# Antibody variants against a DUF2442 domain-containing protein

The target was a DUF2442 domain-containing protein from the Terrabacteria group.

Target sequence: MYIIDGIAYAGEQKPALRVSGVRPLDDFRLWVRFSTGETKIFDCKPLFKLPIFAPLRTPETFHSVYIDYGVVTWMGGTIDIAPETLYDGGAPVQEASPA

Starting antibody Fv, numbered sequentially along each chain: VH: QVQLVQSGAEVKKPGASVKVSCKASGYTFTDYFIHWVRQAPGQGLEWMGRIKPGYGAAKYAPRLQDRVTMTRDTSTSTVYMELSSLRSEDTAVYYCARELDEADGMDYWGQGTTVTVSS VL: DVVMTQSPLSLPVTLGQPASISCKSSQSLQSSMGVSHLNWFQQRPGQSPRRLIYEASKRASGVPDRFSGSGSGTDFTLKISRVEAEDVGVYYCMQSYTAPETFGQGTRLEIK

All structures and binding outcomes described here were computed, not measured.

## CDR-H2 and CDR-L1

The first step, heavy-chain Lys52Phe, was predicted to be very harmful. Lys52 had rested against target Tyr66, and a phenyl ring might have seemed a natural partner for that tyrosine. The variant could not be placed reliably on the target, however, so its contacts offered no explanation. The starting design remained the baseline.

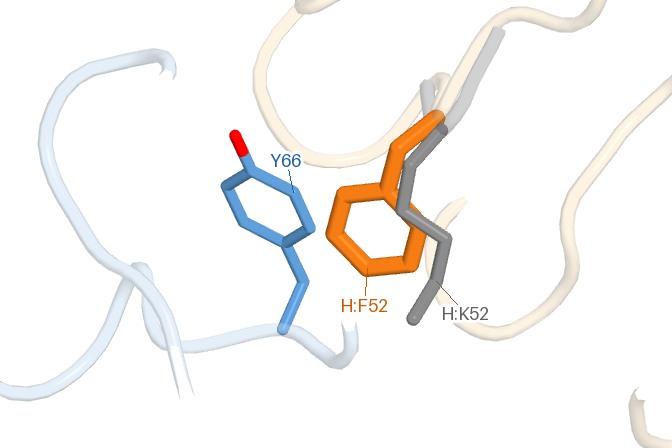
Heavy-chain Lys52Phe near target Tyr66, with the variant laid onto the earlier pose, the old side chain in gray, the new one in orange and the target in blue. Only one of the repeated predictions is pictured each time, with dashes for its possible hydrogen bonds; some don't hold up in repeat predictions, and the text doesn't count them.

Step 2 combined light-chain Met33Gly and His37Tyr, and the modelled interaction got much stronger. Met33 had packed against target Thr36, whereas glycine only grazed target Ser35 and Thr36. His37 had hardly reached target Arg18, but the longer tyrosine lay against it and formed a hydrogen bond. Either the better reach or the reduced bulk could have been responsible. Both mutations entered the baseline.

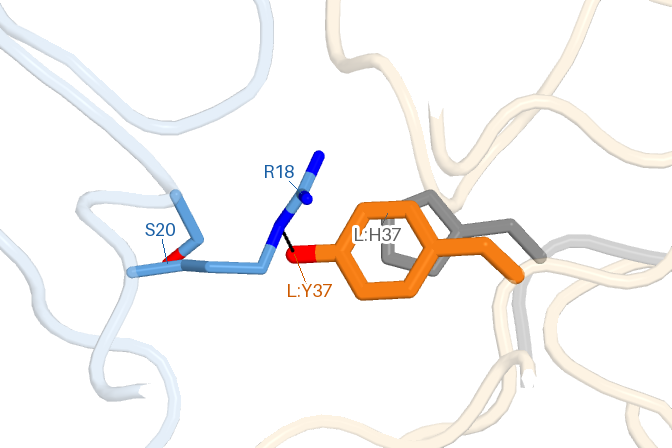
Light-chain His37Tyr with target Arg18 and Ser20.

Step 3 made heavy-chain Tyr55Phe with light-chain Ser31Arg and Tyr97Phe, a set predicted to diminish binding. Both phenylalanines kept the tyrosines' contacts, Phe55 with target Met75 and Gly76, and Phe97 with target Arg18. Arg31 pressed more closely than serine against target Pro15, Ala16 and Arg18 and hydrogen-bonded to the Ala16 backbone, but it brought a positive charge near Arg18. Neighbouring light-chain Ser32 lost its hydrogen bonds to target Ala16 and Ser35. These costs may have outweighed gains elsewhere, including a salt bridge from heavy-chain Asp101 to target Arg23. The baseline stayed as it was.

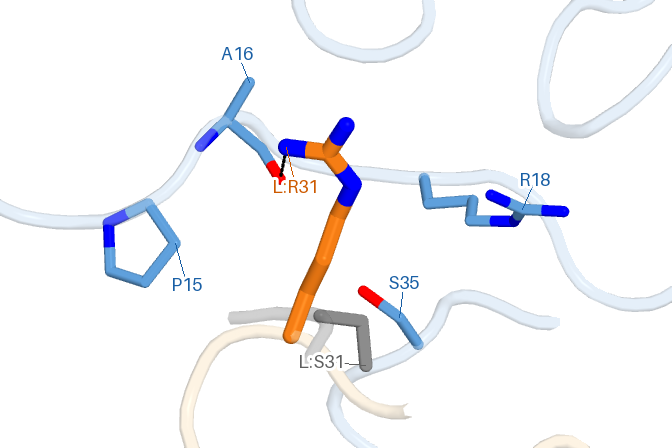
Light-chain Ser31Arg with target Pro15, Ala16, Arg18 and Ser35.

## The loops facing target Arg18, Thr36 and Tyr66 to Gly70

In step 4, heavy-chain Glu102Ser and light-chain Ser96Tyr were together computed to be unfavorable. Glu102 had formed a salt bridge with target Arg18, hydrogen-bonded to the backbone of target Tyr69 and Gly70, and packed against Tyr69. The short, neutral serine merely brushed target Ile67. Tyr96 was no more engaged than the serine it replaced, and light-chain Tyr37 lost its hydrogen bond to Arg18. Removal of the carboxylate was the likelier cause, though it was not tested alone. Neither mutation was kept.

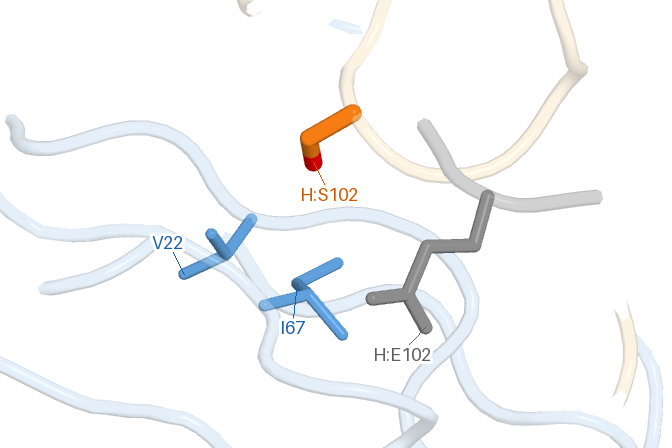
Heavy-chain Glu102Ser with target Val22 and Ile67, the old binder laid onto the new pose.

Step 5 introduced heavy-chain Lys59Asn with light-chain Tyr97Trp and Glu101Met, and the variant was predicted to bind far worse. In the baseline, Lys59 had paired with target Asp68, Tyr97 had lain against target Arg18, and Glu101 had hydrogen-bonded to target Tyr69. No trustworthy arrangement of the new complex emerged, and the loss could not be assigned to any one mutation. All three were dropped.

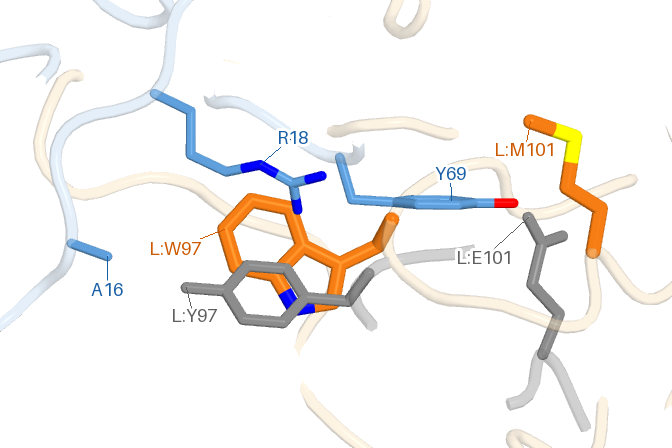
Light-chain Tyr97Trp and Glu101Met with target Ala16, Arg18 and Tyr69.

With light-chain Gly33Tyr in step 6, the modelled interaction got weaker. Tyrosine packed against target Thr36, as the original methionine had, where glycine made only glancing contact. The added contact did not explain the decline. One possibility was that this stretch of CDR-L1 benefited from glycine's small size or backbone freedom. Gly33 stayed.

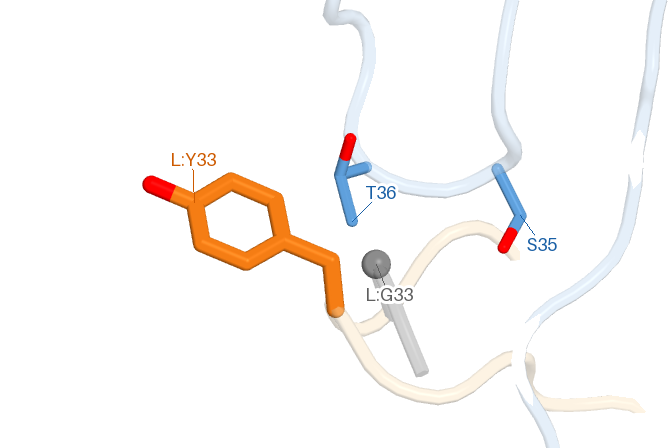
Light-chain Gly33Tyr with target Ser35 and Thr36.

Step 7 paired heavy-chain Ala57Trp with light-chain Tyr97Arg and was computed to be strongly unfavorable. Tryptophan kept alanine's contact with target Tyr66 and reached target Gly76, which heavy-chain Tyr55 no longer packed against. Arg97 preserved the backbone hydrogen bond to target Arg18 but replaced aromatic packing with a nearby like charge. Repulsion there was a plausible cause, as was crowding in CDR-H2. The pair was set aside.

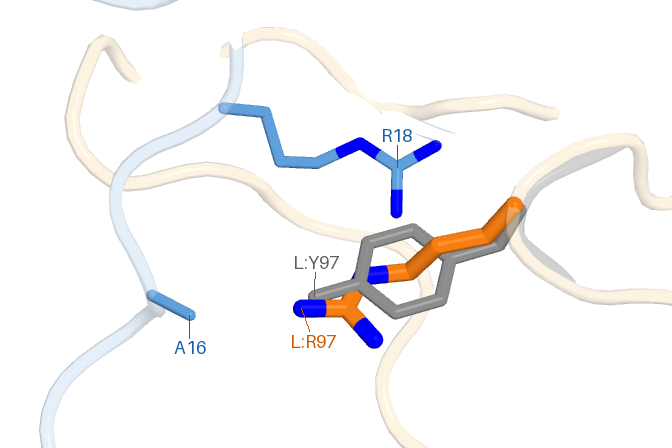
Light-chain Tyr97Arg with target Ala16 and Arg18.

Heavy-chain Phe33Glu, in step 8, was predicted to be harmful. This CDR-H1 phenylalanine had leaned on target Tyr66, while glutamate only skimmed target Ile67. CDR-H3 gained hydrogen bonds to target Ser20, but heavy-chain Arg50 lost its packing against target Tyr69 and light-chain Ser32 its hydrogen bond to target Ser35. A charged group was probably a poor substitute for a ring beside this largely nonpolar patch. Phe33 was retained.

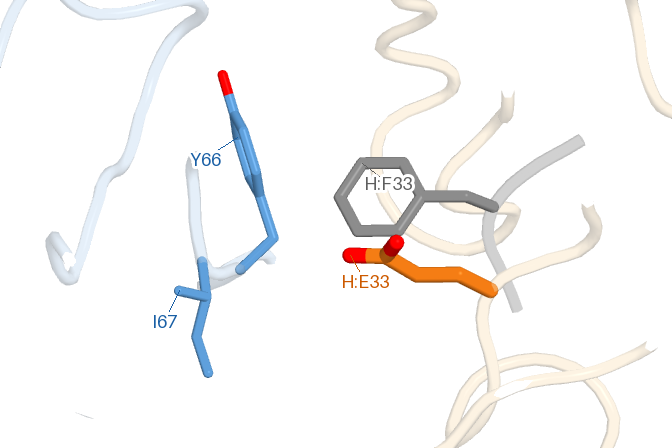
Heavy-chain Phe33Glu with target Tyr66 and Ile67.

## The CDR-H2 tip and the light-chain loops

Step 9 brought together heavy-chain Tyr55Ala and light-chain Ser31Arg and Thr98Tyr, which were predicted to boost binding. Ala55 sat against target Tyr66, whereas the tyrosine had reached target Met75 and Gly76. Arg31 packed against target Pro15, Ser35 and Thr36, this time without the close approach to target Arg18. Position 98 remained only in faint contact with target Tyr69.

Elsewhere, heavy-chain Asp101 gained a salt bridge to target Arg23, while light-chain Ser32 and Tyr37 lost hydrogen bonds. A smaller residue at position 55 may have let CDR-H2 settle better, but this step could not separate the mutations. All three joined the baseline.

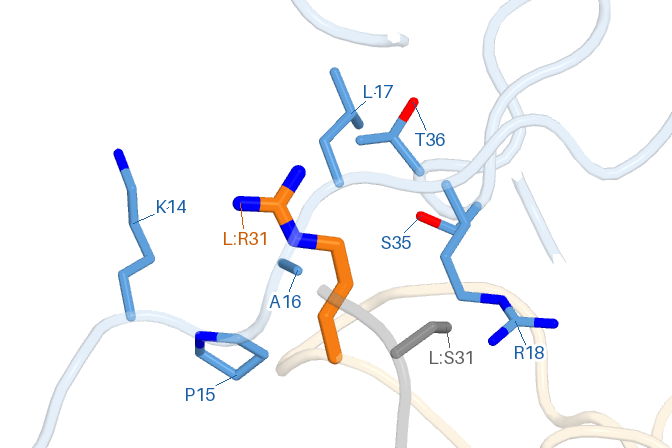
Light-chain Ser31Arg with target Lys14 through Arg18, Ser35 and Thr36.

Step 10 made light-chain Arg31Ser alone, and the variant was predicted to bind better. Serine traded arginine's packing for a hydrogen bond to target Ser35. Light-chain Ser32 recovered its backbone hydrogen bond with target Ala16, light-chain Tyr37 packed against target Arg18, and heavy-chain Asp101 added a salt bridge to target Arg33. A small polar residue apparently suited this spot better, suggesting that the previous gain had come from one or both of the other mutations, despite the arginine. This variant became the baseline.

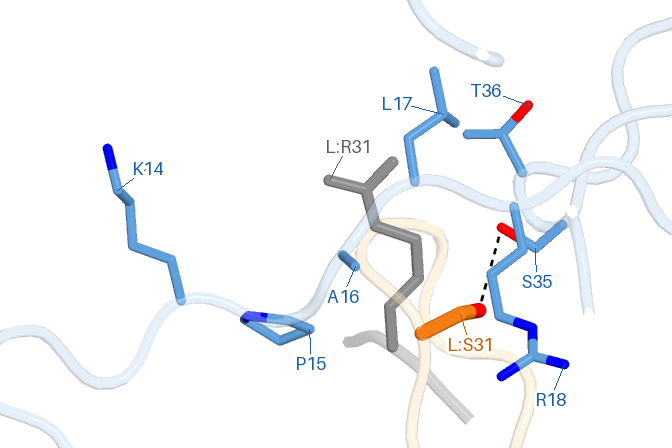
Light-chain Arg31Ser with target Lys14 through Arg18, Ser35 and Thr36.

In step 11, light-chain Glu55Arg made the modelled interaction much weaker. The CDR-L2 glutamate had formed a salt bridge with target Arg33, and the mutation left two positive charges close together. Heavy-chain Lys59 also lost its salt bridge to target Asp68. Turning attraction into repulsion at Arg33 most likely drove the result, which new CDR-L1 hydrogen bonds to the backbone of target Ser35 did not offset. Glu55 was kept.

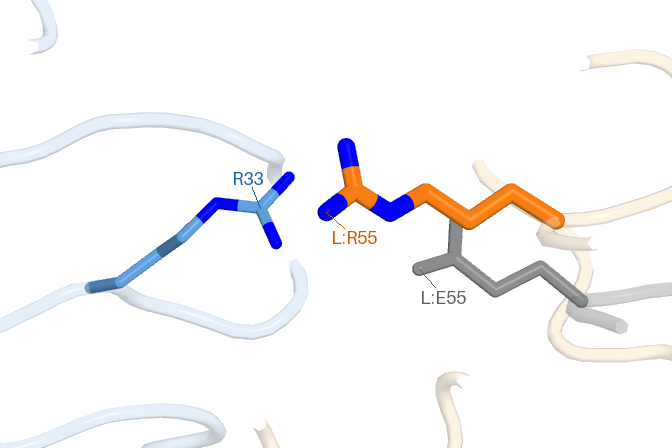
Light-chain Glu55Arg with target Arg33.

## Around target Tyr69

Step 12 combined heavy-chain Phe33Leu with light-chain Tyr97Val and Glu101Phe, and was predicted to diminish binding sharply. Phe33 had made only slight contact with target Ile67 in this baseline, while Tyr97 had engaged target Arg18 and Glu101 target Tyr69. The variant's position on the target was too uncertain to interpret. As in step 5, both CDR-L3 residues had been replaced, which pointed to their importance without isolating either. The baseline was unchanged.

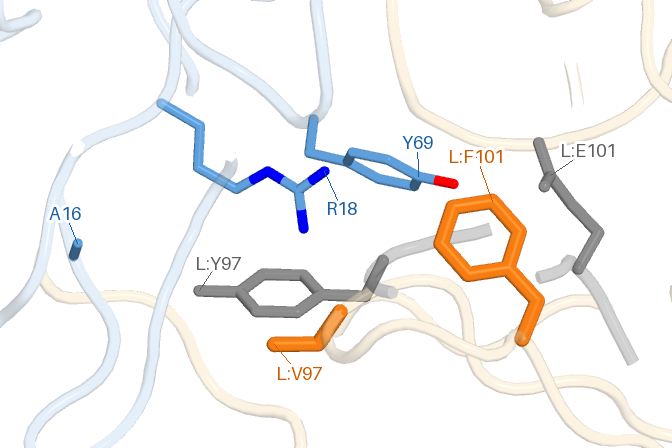
Light-chain Tyr97Val and Glu101Phe with target Ala16, Arg18 and Tyr69.

Heavy-chain Lys59Val, in step 13, was predicted to be harmless, with no clear gain. Valine gave up the salt bridge to target Asp68 but still packed against target Tyr69. That charge pair therefore seemed dispensable, as salt bridges can be when water competes for both partners. The baseline kept lysine.

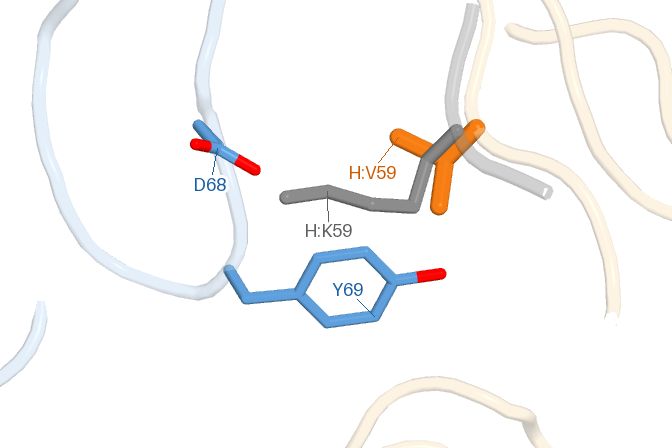
Heavy-chain Lys59Val with target Asp68 and Tyr69.

Step 14, light-chain Glu101Asp, left the modelled interaction about as strong as before. The shorter acid lost its packing against target Tyr69 but kept the hydrogen bond, and light-chain Tyr37 regained one to target Arg18. A hydrogen-bonding carboxylate appeared to matter more here than side-chain length. The mutation was not carried forward.

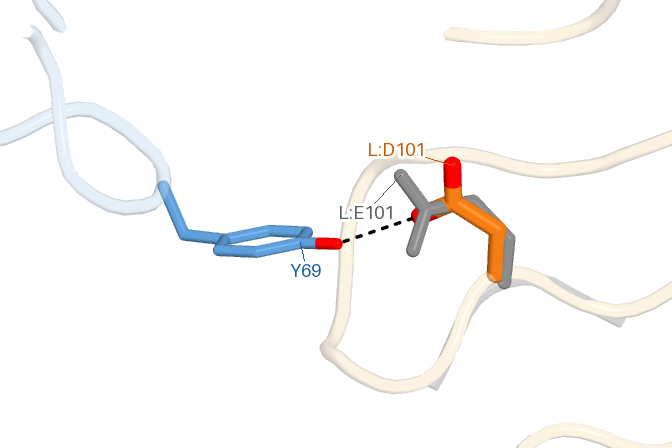
Light-chain Glu101Asp with target Tyr69.

Step 15 made heavy-chain Glu102Asp with light-chain Gly33Asp and Gly34Ile, a combination computed to be unfavorable. Asp102 kept the salt bridge to target Arg18 and the hydrogen bonds to the backbone of target Tyr69 and Gly70. It lost the packing against Tyr69 and a backbone hydrogen bond with target Ser20. In CDR-L1, Asp33 found no stable partner, Ile34 newly reached target Thr36, and Ser32 lost its backbone hydrogen bond with target Ala16. The shorter acid, the loss of flexible glycines or both could have been responsible. None of the mutations was adopted.

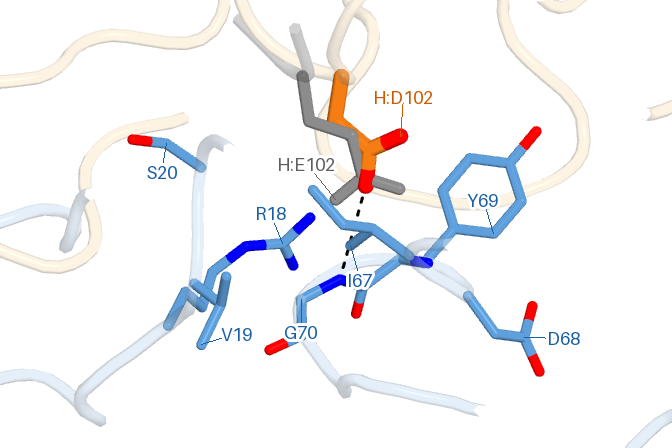
Heavy-chain Glu102Asp with target Arg18 through Ser20 and Ile67 through Gly70.

## The whole interface

The best design was the baseline from step 10, which had a confidently modelled interface and was predicted to bind far better than the start. It carried heavy-chain Tyr55Ala and light-chain Met33Gly, His37Tyr and Thr98Tyr.

Final design: VH: QVQLVQSGAEVKKPGASVKVSCKASGYTFTDYFIHWVRQAPGQGLEWMGRIKPGAGAAKYAPRLQDRVTMTRDTSTSTVYMELSSLRSEDTAVYYCARELDEADGMDYWGQGTTVTVSS VL: DVVMTQSPLSLPVTLGQPASISCKSSQSLQSSGGVSYLNWFQQRPGQSPRRLIYEASKRASGVPDRFSGSGSGTDFTLKISRVEAEDVGVYYCMQSYYAPETFGQGTRLEIK

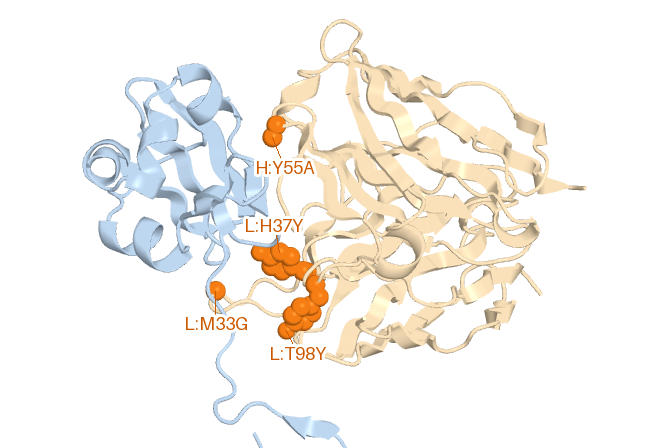
The final complex, with the target in pale blue, the binder in pale orange and the side chains that differ from the start as orange spheres.

The predictions favored acids opposite the target's arginines. Heavy-chain Glu102 met Arg18, heavy-chain Asp101 met Arg23 and Arg33, and heavy-chain Asp104 and light-chain Glu55 also paired with Arg33. Of these acids, only Glu55 was mutated alone. Light-chain Tyr37 and Tyr97 added aromatic packing against Arg18, and every variant that replaced Tyr97 was predicted to bind worse, though each carried other mutations too.

Around target Tyr66, the predictions favored heavy-chain Phe33 and Lys52, and the best design had small alanines at heavy-chain positions 55 and 57. Heavy-chain Arg50 hydrogen-bonded to the backbone of target Ile67. Target Tyr69 was served about equally by either acid at light-chain position 101, and by lysine or valine at heavy-chain position 59. In CDR-L1, the preferred residues were small: serine at 31 and glycine at 33.

The changes to avoid, on this computed evidence, were positive charges near target Arg18 or Arg33, bulky side chains at light-chain positions 31 and 33, an acid at heavy-chain position 33, phenylalanine at heavy-chain position 52, and replacing light-chain Tyr97 and Glu101 together with nonpolar residues.